The target is acyl carrier protein from Hyphomicrobiales.

Target sequence: MDKQADVISRLQAIFREELDLPNLQISPQSTPDDVDGWDSLATIRIVAAVEREFDREFEAAQIESIRSVADLISMIAA

Starting minibinder sequence: MEELREFLRKLHLREEFSDEEKLGIIEQYVLLIIVRAAGRGASLEELRKIFEEAKEALREYFKAIGNMEGLERVLKNAEGAFDRYMRHLSQ

Predicted complex (target, then binder):
């Protein structure tokens, strides 16, 4: 299985759940401006869910730098 | 609340961030502490207590570094975010 495709699929499930958008489709290029409800609180909720899903802990400075889904993918891969 | 105090001490030493950037980072980290606690099953009452402890740690830190304007901003933004999150959890 393509590891990035798996990561994107799992991120999409998290985004759908946290934003209550069950039909949401995301891509690496998705940004807070593109996704309904993706404000600063949503970012924190999504990050906490990502930490649990991928067994990671991120630094607040990394979180502050998130500009897109691609940034989340890179943080997970690191 | 030793986690937040240690974070603040380490952040203070990070010269690659401007003072303004550090305020934003602090605001996000406080909320992250709350959201992580909720994820571990903390009750609404426990979350309120944790937030009060976080605010006290913030007061101590900003007083120690002499930045009371920064404290005012961080508390305002953190309280707003906390209130929104608590309302979200109540739905």
């Amino acid at each position: 299985m393509d590891k990035q495709a798996d990561v994107i699929s799992r991120l999409q499930a998290i985004f759908r759940e946290e934003l209550d958008l069950p039909n949401l489709q995301i891509s690496p290029q998705s940004t807070p401006d593109d996704v309904d409800g993706w404000d600063s609180l949503a970012t924190i909720r999504i990050v906490a869910a990502v930490e649990r899903e991928f067994d990671r802990e991120f630094e607040a400075a990394q979180i502050e730098s998130i500009r897109s889904v691609a940034d989340l993918i890179s943080m997970i891969a690191a | 609340m030793e986690e937040l105090r240690e974070f603040l001490r380490k952040l203070h030493l990070r010269e690659e961030f401007s003072d303004e950037e550090k305020l934003g980072i602090i605001e996000q980290y406080v909320l992250l502490i709350i959201v992580r606690a909720a994820g571990r099953g903390a009750s609404l009452e426990e979350l309120r207590k944790i937030f009060e402890e976080a605010k006290e740690a913030l007061r101590e830190y900003f007083k120690a570094i002499g930045n009371m304007e920064g404290l005012e901003r961080v508390l305002k933004n953190a309280e707003g975010a906390f209130d929104r999150y608590m309302r979200h959890l109540s739905q």

All structures and binding outcomes here are computed predictions, with no measurements behind them.

The first candidate puts lysine in place of Gly80, a residue in binder helix 4 with no steady target contact. Does this do anything to binding at all?

Result: Not really; it is predicted to be neutral, and the starting design remains the running best. Lysine makes no lasting contact either, which probably explains why.

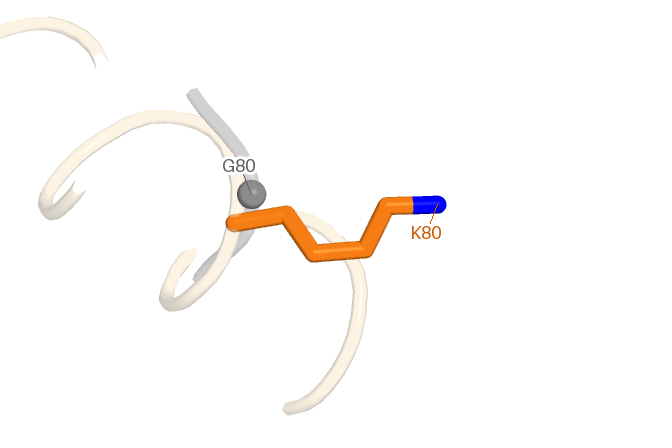
Lysine in place of Gly80, with old in gray and new in orange; target residues, blue in close-ups, are too distant to appear here. Here and below, any dashes link polar atoms that lie close in one sampled model; the text counts only contacts that most of the models share.

Ala81, next along the binder, also lacks a steady contact. Should a candidate with methionine in place of Ala81 bind worse than the running best?

Result: No, it is predicted to bind better, and Met81 is kept. It brushes the target's Ser40, Leu41 and Ile44, while binder Leu31 loses contact with Leu41. The longer nonpolar chain seems to reach a surface that alanine cannot.

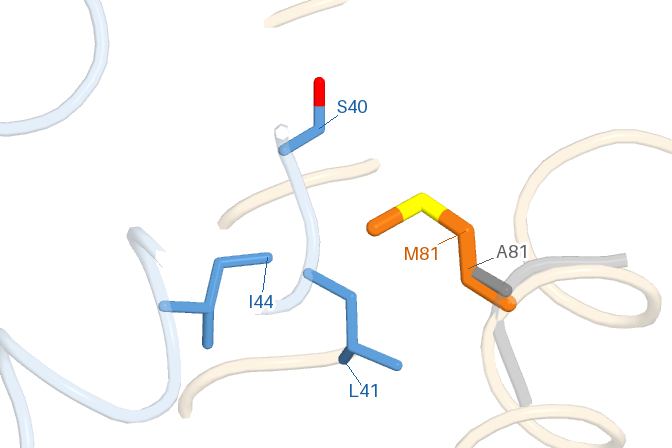
Methionine in place of Ala81, with target Ser40, Leu41 and Ile44.

In binder helix 2, Tyr29 rests against the target's Ala60. With lysine in place of Tyr29, is binding better or worse?

Result: Better; predicted binding improves, and Lys29 is carried forward. It still touches Ala60, while binder Gln28 loses a hydrogen bond to the backbone of target Glu64. These contacts do not explain the gain, though a positive charge may suit this acidic neighborhood.

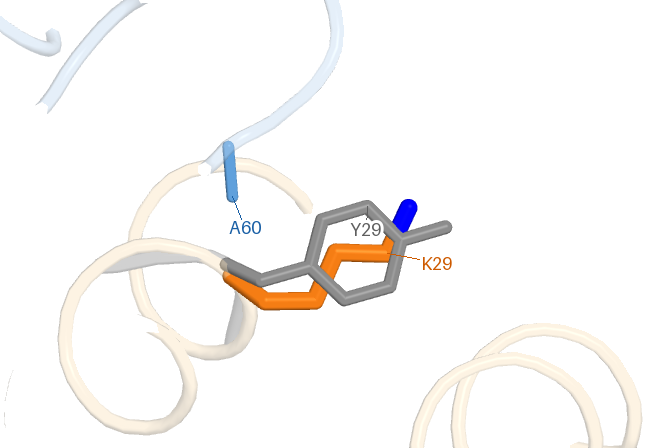
Lysine in place of Tyr29, with target Ala60.

Consider leucine in place of Val35 and lysine in place of Arg36, both in helix 2. Val35 lies against target Ile44 and Arg45; Arg36 forms a salt bridge with target Glu51 and a hydrogen bond to the Phe58 backbone. Does the pair raise, lower or preserve binding?

Result: It lowers predicted binding sharply, leaving no reliable bound structure. Even conservative substitutions alter geometry: leucine is longer than valine, and lysine offers fewer hydrogen bonds than arginine. Either could be responsible.

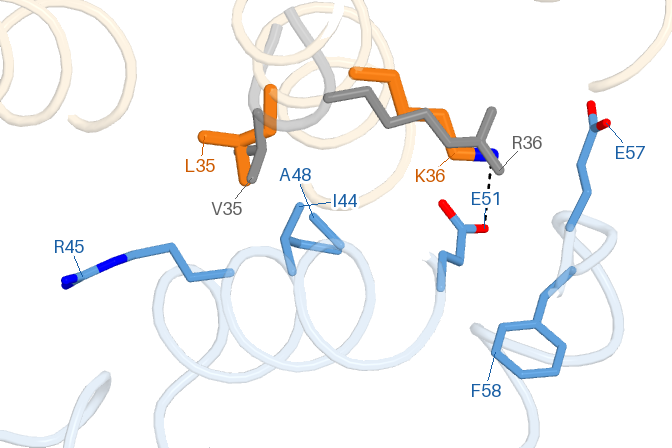
Leucine in place of Val35 and lysine in place of Arg36, with target Ile44, Arg45, Glu51 and Phe58.

Ile25, in binder helix 2, nestles against target Ala60, Ala61 and Glu64. Does aspartate in place of Ile25 affect binding?

Result: Yes, it greatly weakens predicted binding, and the binder's placement becomes uncertain. Aspartate probably sacrifices nonpolar contact with the alanines while bringing negative charge close to Glu64.

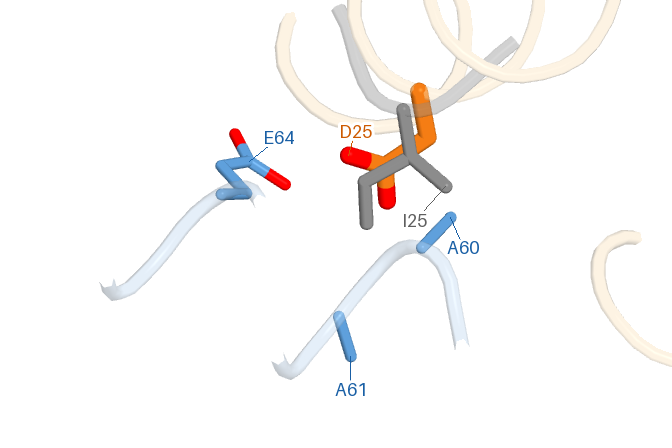
Aspartate in place of Ile25, with target Ala60, Ala61 and Glu64.

Binder Lys29 touches target Ala60, while His88 in helix 4 leans on target Arg45 and hydrogen-bonds to it. Should leucine in place of Lys29, with arginine in place of His88, make binding worse?

Result: Yes, far worse than the running best in the prediction. Leu29 has no steady contact, and Arg88 forms a salt bridge with target Glu18 but sits near the positive Arg45. Binder Arg84 loses its salt bridge to target Asp39, and both it and Tyr85 leave target Leu41. These losses may explain the drop, but neither substitution can be singled out.

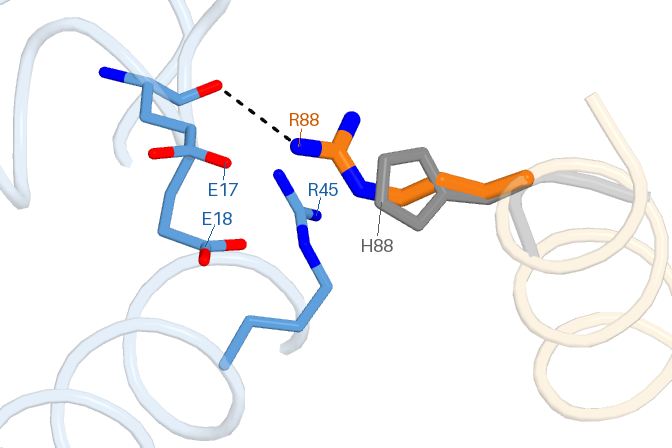
Arginine in place of His88, with the old binder laid onto the new pose beside target Glu17, Glu18 and Arg45.

Tyr85, in binder helix 4, covers target Leu41 and Arg45. Does a candidate with phenylalanine in place of Tyr85 bind better or worse?

Result: Neither; predicted binding is about the same, so Tyr85 stays. Phenylalanine keeps both contacts, suggesting that the ring matters more than the hydroxyl.

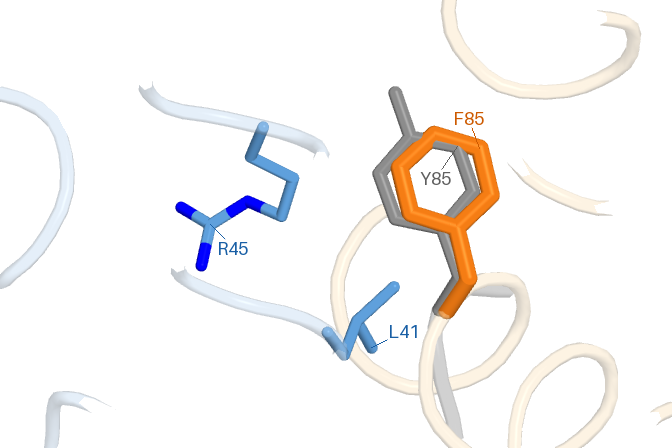
Phenylalanine in place of Tyr85, with target Leu41 and Arg45.

Consider asparagine in place of Val35, which contacts target Ile44 and Arg45. Does it raise, lower or preserve binding?

Result: It lowers computed binding steeply, and no dependable pose emerges. A polar amide is probably a poor partner for Ile44 and the hydrocarbon stem of Arg45.

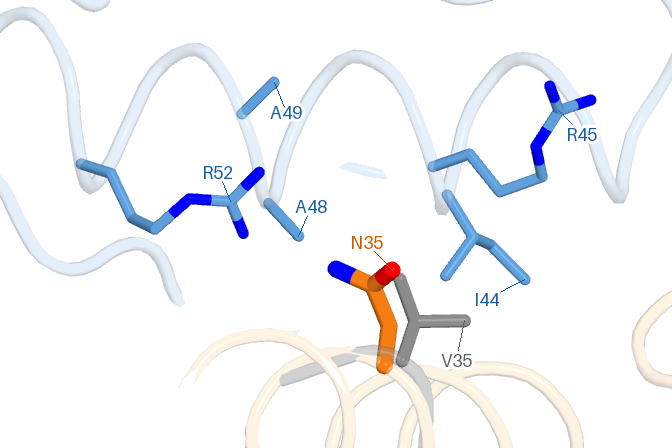
Asparagine in place of Val35, laid onto the earlier design's pose beside target Ile44, Arg45, Ala48, Ala49 and Arg52.

What about glutamate in place of Val35, beside the same target Ile44 and positively charged Arg45: does it change binding?

Result: Yes, modelled binding is much weaker, and the arrangement of the complex is in doubt. The cost of burying a charge against Ile44 likely outweighs any attraction to Arg45.

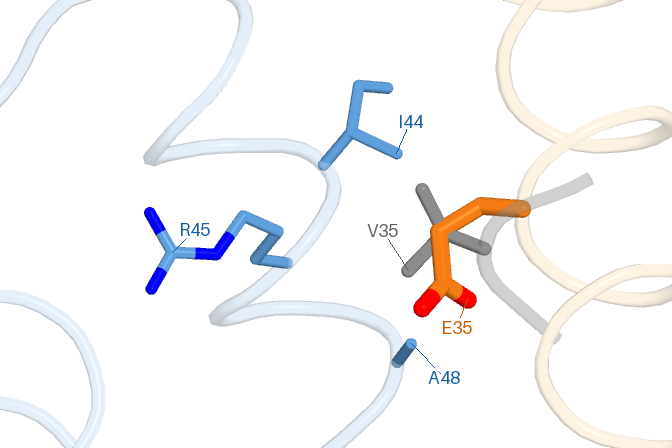
Glutamate in place of Val35, with target Ile44, Arg45 and Ala48.

Binder Val35 sits on target Ile44 and Arg45, and Gly39, a turn along helix 2, grazes target Arg52. Should phenylalanine in place of Val35, plus proline in place of Gly39, worsen binding?

Result: Yes, it is expected to be far worse, with no trustworthy pose. The ring may crowd the interface, or proline may distort the helix; this candidate cannot separate the two.

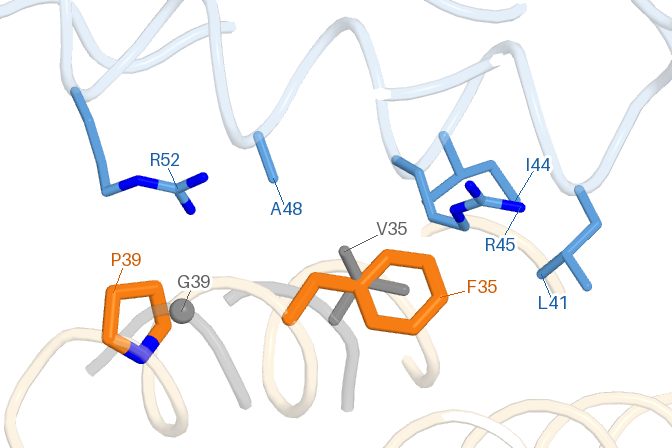
Phenylalanine in place of Val35 and proline in place of Gly39, with target Leu41, Ile44, Arg45, Ala48 and Arg52.

Binder Lys29 meets target Ala60, while Arg84 forms a salt bridge with target Asp39 and lies along Leu41. Is binding better or worse with methionine in place of Lys29 and leucine in place of Arg84?

Result: Worse; predicted binding drops a long way. The new residues still touch Ala60 and Leu41 respectively, and binder Leu31 regains Leu41, but the salt bridge is gone. Removing two positive charges is plausibly costly against an acidic target, though each one's share is unknown.

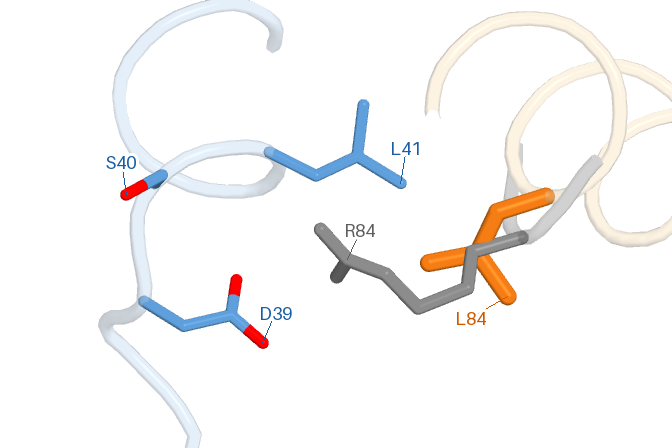
Leucine in place of Arg84, with target Asp39, Ser40 and Leu41.

Consider histidine in place of Ile25, which touches target Ala60, Ala61 and Glu64, and tyrosine in place of Val35, which touches target Ile44 and Arg45. Do they raise, lower or preserve binding?

Result: They lower predicted binding greatly, and the binder cannot be placed with confidence. Both put rings bearing polar groups where branched hydrocarbons sat, so either might fit poorly.

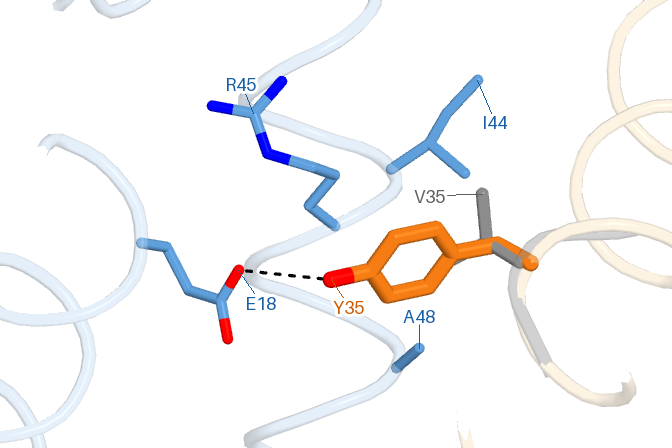
Tyrosine in place of Val35, with target Glu18, Ile44, Arg45 and Ala48.

Binder Arg36 engages target Glu51 and the backbone of Phe58. Does methionine in place of Arg36 make any difference to binding?

Result: Yes, it severely weakens computed binding and yields no credible pose. Methionine is long and flexible but can supply neither the salt bridge nor the hydrogen bond, which is the likely problem.

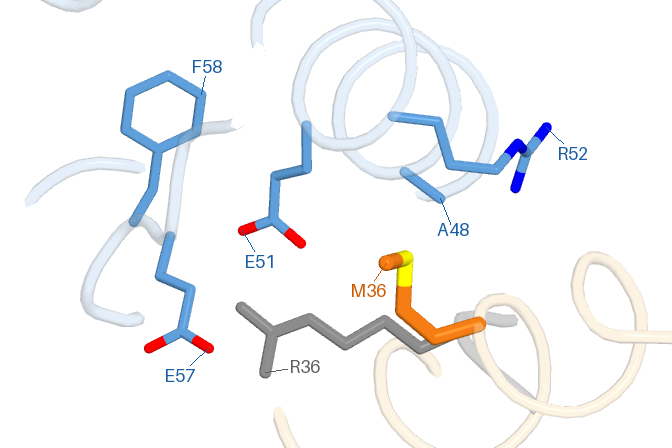
Methionine in place of Arg36, with target Ala48, Glu51, Arg52, Glu57 and Phe58.

Binder Gly39 makes only glancing contact with target Arg52. Should a candidate with methionine in place of Gly39 bind worse than the running best?

Result: No, it is predicted to bind better and becomes the running best. Met39 lies across target Ala48, Ala49 and Arg52, and its backbone hydrogen-bonds to Arg52. It probably fills space that glycine leaves empty, and may also steady the helix.

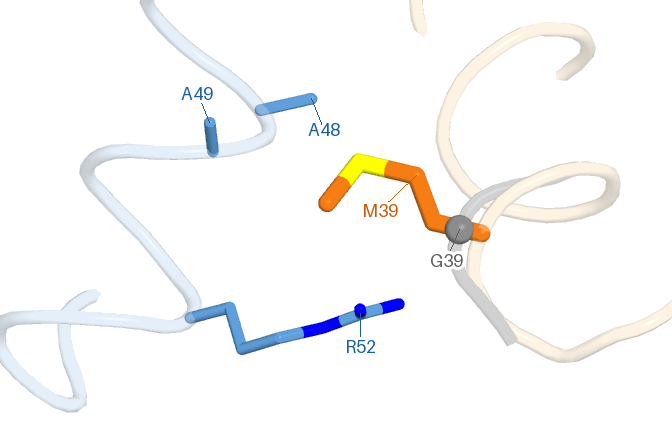
Methionine in place of Gly39, with target Ala48, Ala49 and Arg52.

Binder Arg84 now only skims target Ser40 and Leu41, while His88 still touches and hydrogen-bonds to target Arg45. With lysine in place of Arg84 and arginine in place of His88, is binding better or worse?

Result: Better; modelled binding improves, and both substitutions are kept. Lys84 forms a salt bridge with target Asp39 and rests on Leu41, and binder Met81 settles onto target Ser40. Arg88 pairs with target Asp20, hydrogen-bonds to the Glu18 backbone and lies against Arg45 despite their like charges.

The added polar contacts may explain the gain, but neither substitution earns sole credit. Arg88 is evidently tolerable here, which hints that Leu29 was the trouble in their earlier pairing.

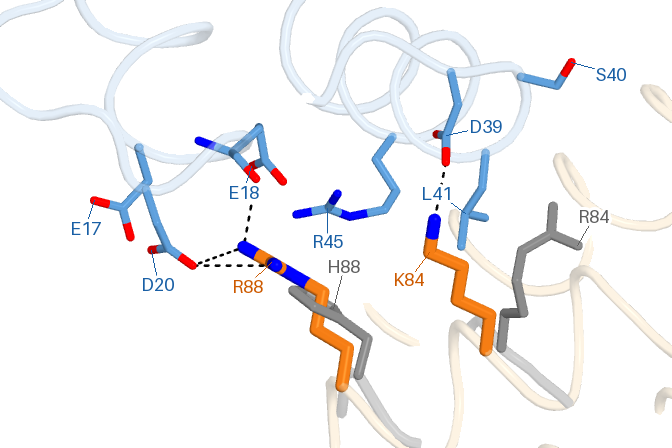
Lysine in place of Arg84 and arginine in place of His88, with target Glu18, Asp20, Asp39, Leu41 and Arg45.

Consider asparagine in place of Arg36, which now forms salt bridges with target Glu51 and Glu57 alongside its Phe58 backbone bond. Does it raise, lower or preserve binding?

Result: It lowers predicted binding by a wide margin. Asn36 scarcely reaches target Ala48 and Glu51. Binder Leu32 trades target Ile63 for Ala48, while Gln28 and Lys29 lose target Ile44 and Ala60 respectively. Polarity alone apparently cannot replace arginine's reach and charge.

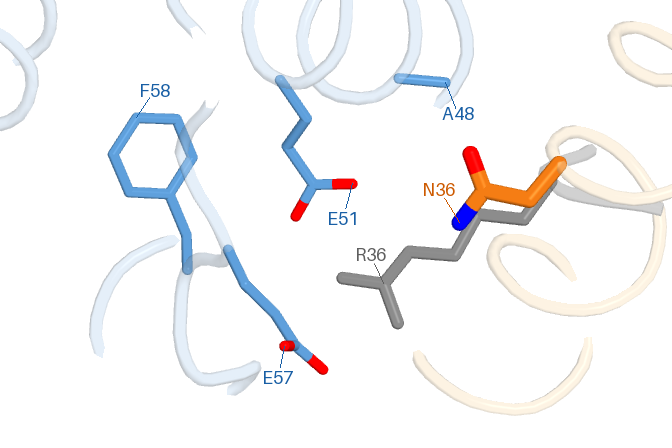
Asparagine in place of Arg36, with target Ala48, Glu51, Glu57 and Phe58.

Gln28, in binder helix 2, touches target Ile44 and Glu64 and hydrogen-bonds to the latter. Does valine in place of Gln28 do anything to binding?

Result: Yes, it strengthens predicted binding and is kept. Val28 gives up the hydrogen bond but fits against target Ile44, Ala60, Ile63 and Glu64. This largely nonpolar patch seems to reward a compact hydrocarbon more than a polar link.

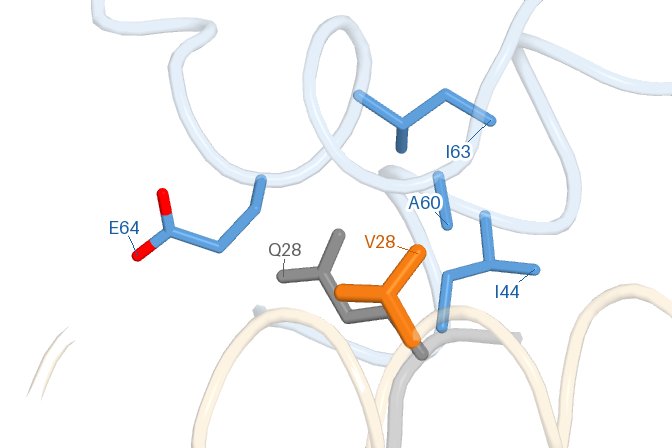
Valine in place of Gln28, with target Ile44, Ala60, Ile63 and Glu64.

The best design overall carries Val28, Lys29, Met39, Met81, Lys84 and Arg88. It is predicted to bind far better than the start, with a confidently modelled interface.

Final sequence: MEELREFLRKLHLREEFSDEEKLGIIEVKVLLIIVRAAMRGASLEELRKIFEEAKEALREYFKAIGNMEGLERVLKNAEGMFDKYMRRLSQ

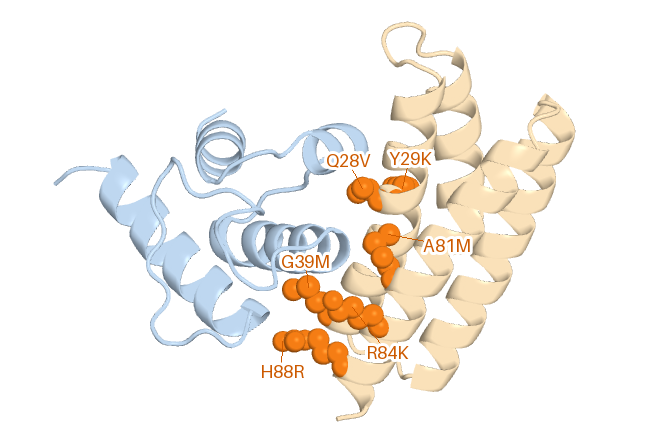
The final complex, with the target pale blue, the binder pale orange and side chains that differ from the start as orange spheres.

For this target, the predictions favor a nonpolar center bordered by positive charges. On binder helix 2, Ile25, Val28, Leu31, Leu32 and Val35 cover the surface around target Ile44, Ala60 and Ile63, and Met39 extends that cover to Ala48 and Arg52. On helix 4, Met81 and an aromatic ring at position 85, either tyrosine or phenylalanine, meet target Leu41.

Around that center, the predictions favor binder Arg36 for reaching target Glu51, Glu57 and the Phe58 backbone, lysine at position 29, and the Lys84 and Arg88 pair facing target Asp39 and Glu18. They argue against aspartate at binder position 25, polar or acidic residues at 35, and uncharged replacements for Arg36. Larger residues at 35, lysine at 36, proline at 39 and nonpolar residues at 29 and 84 also look risky, although that evidence comes only from paired substitutions.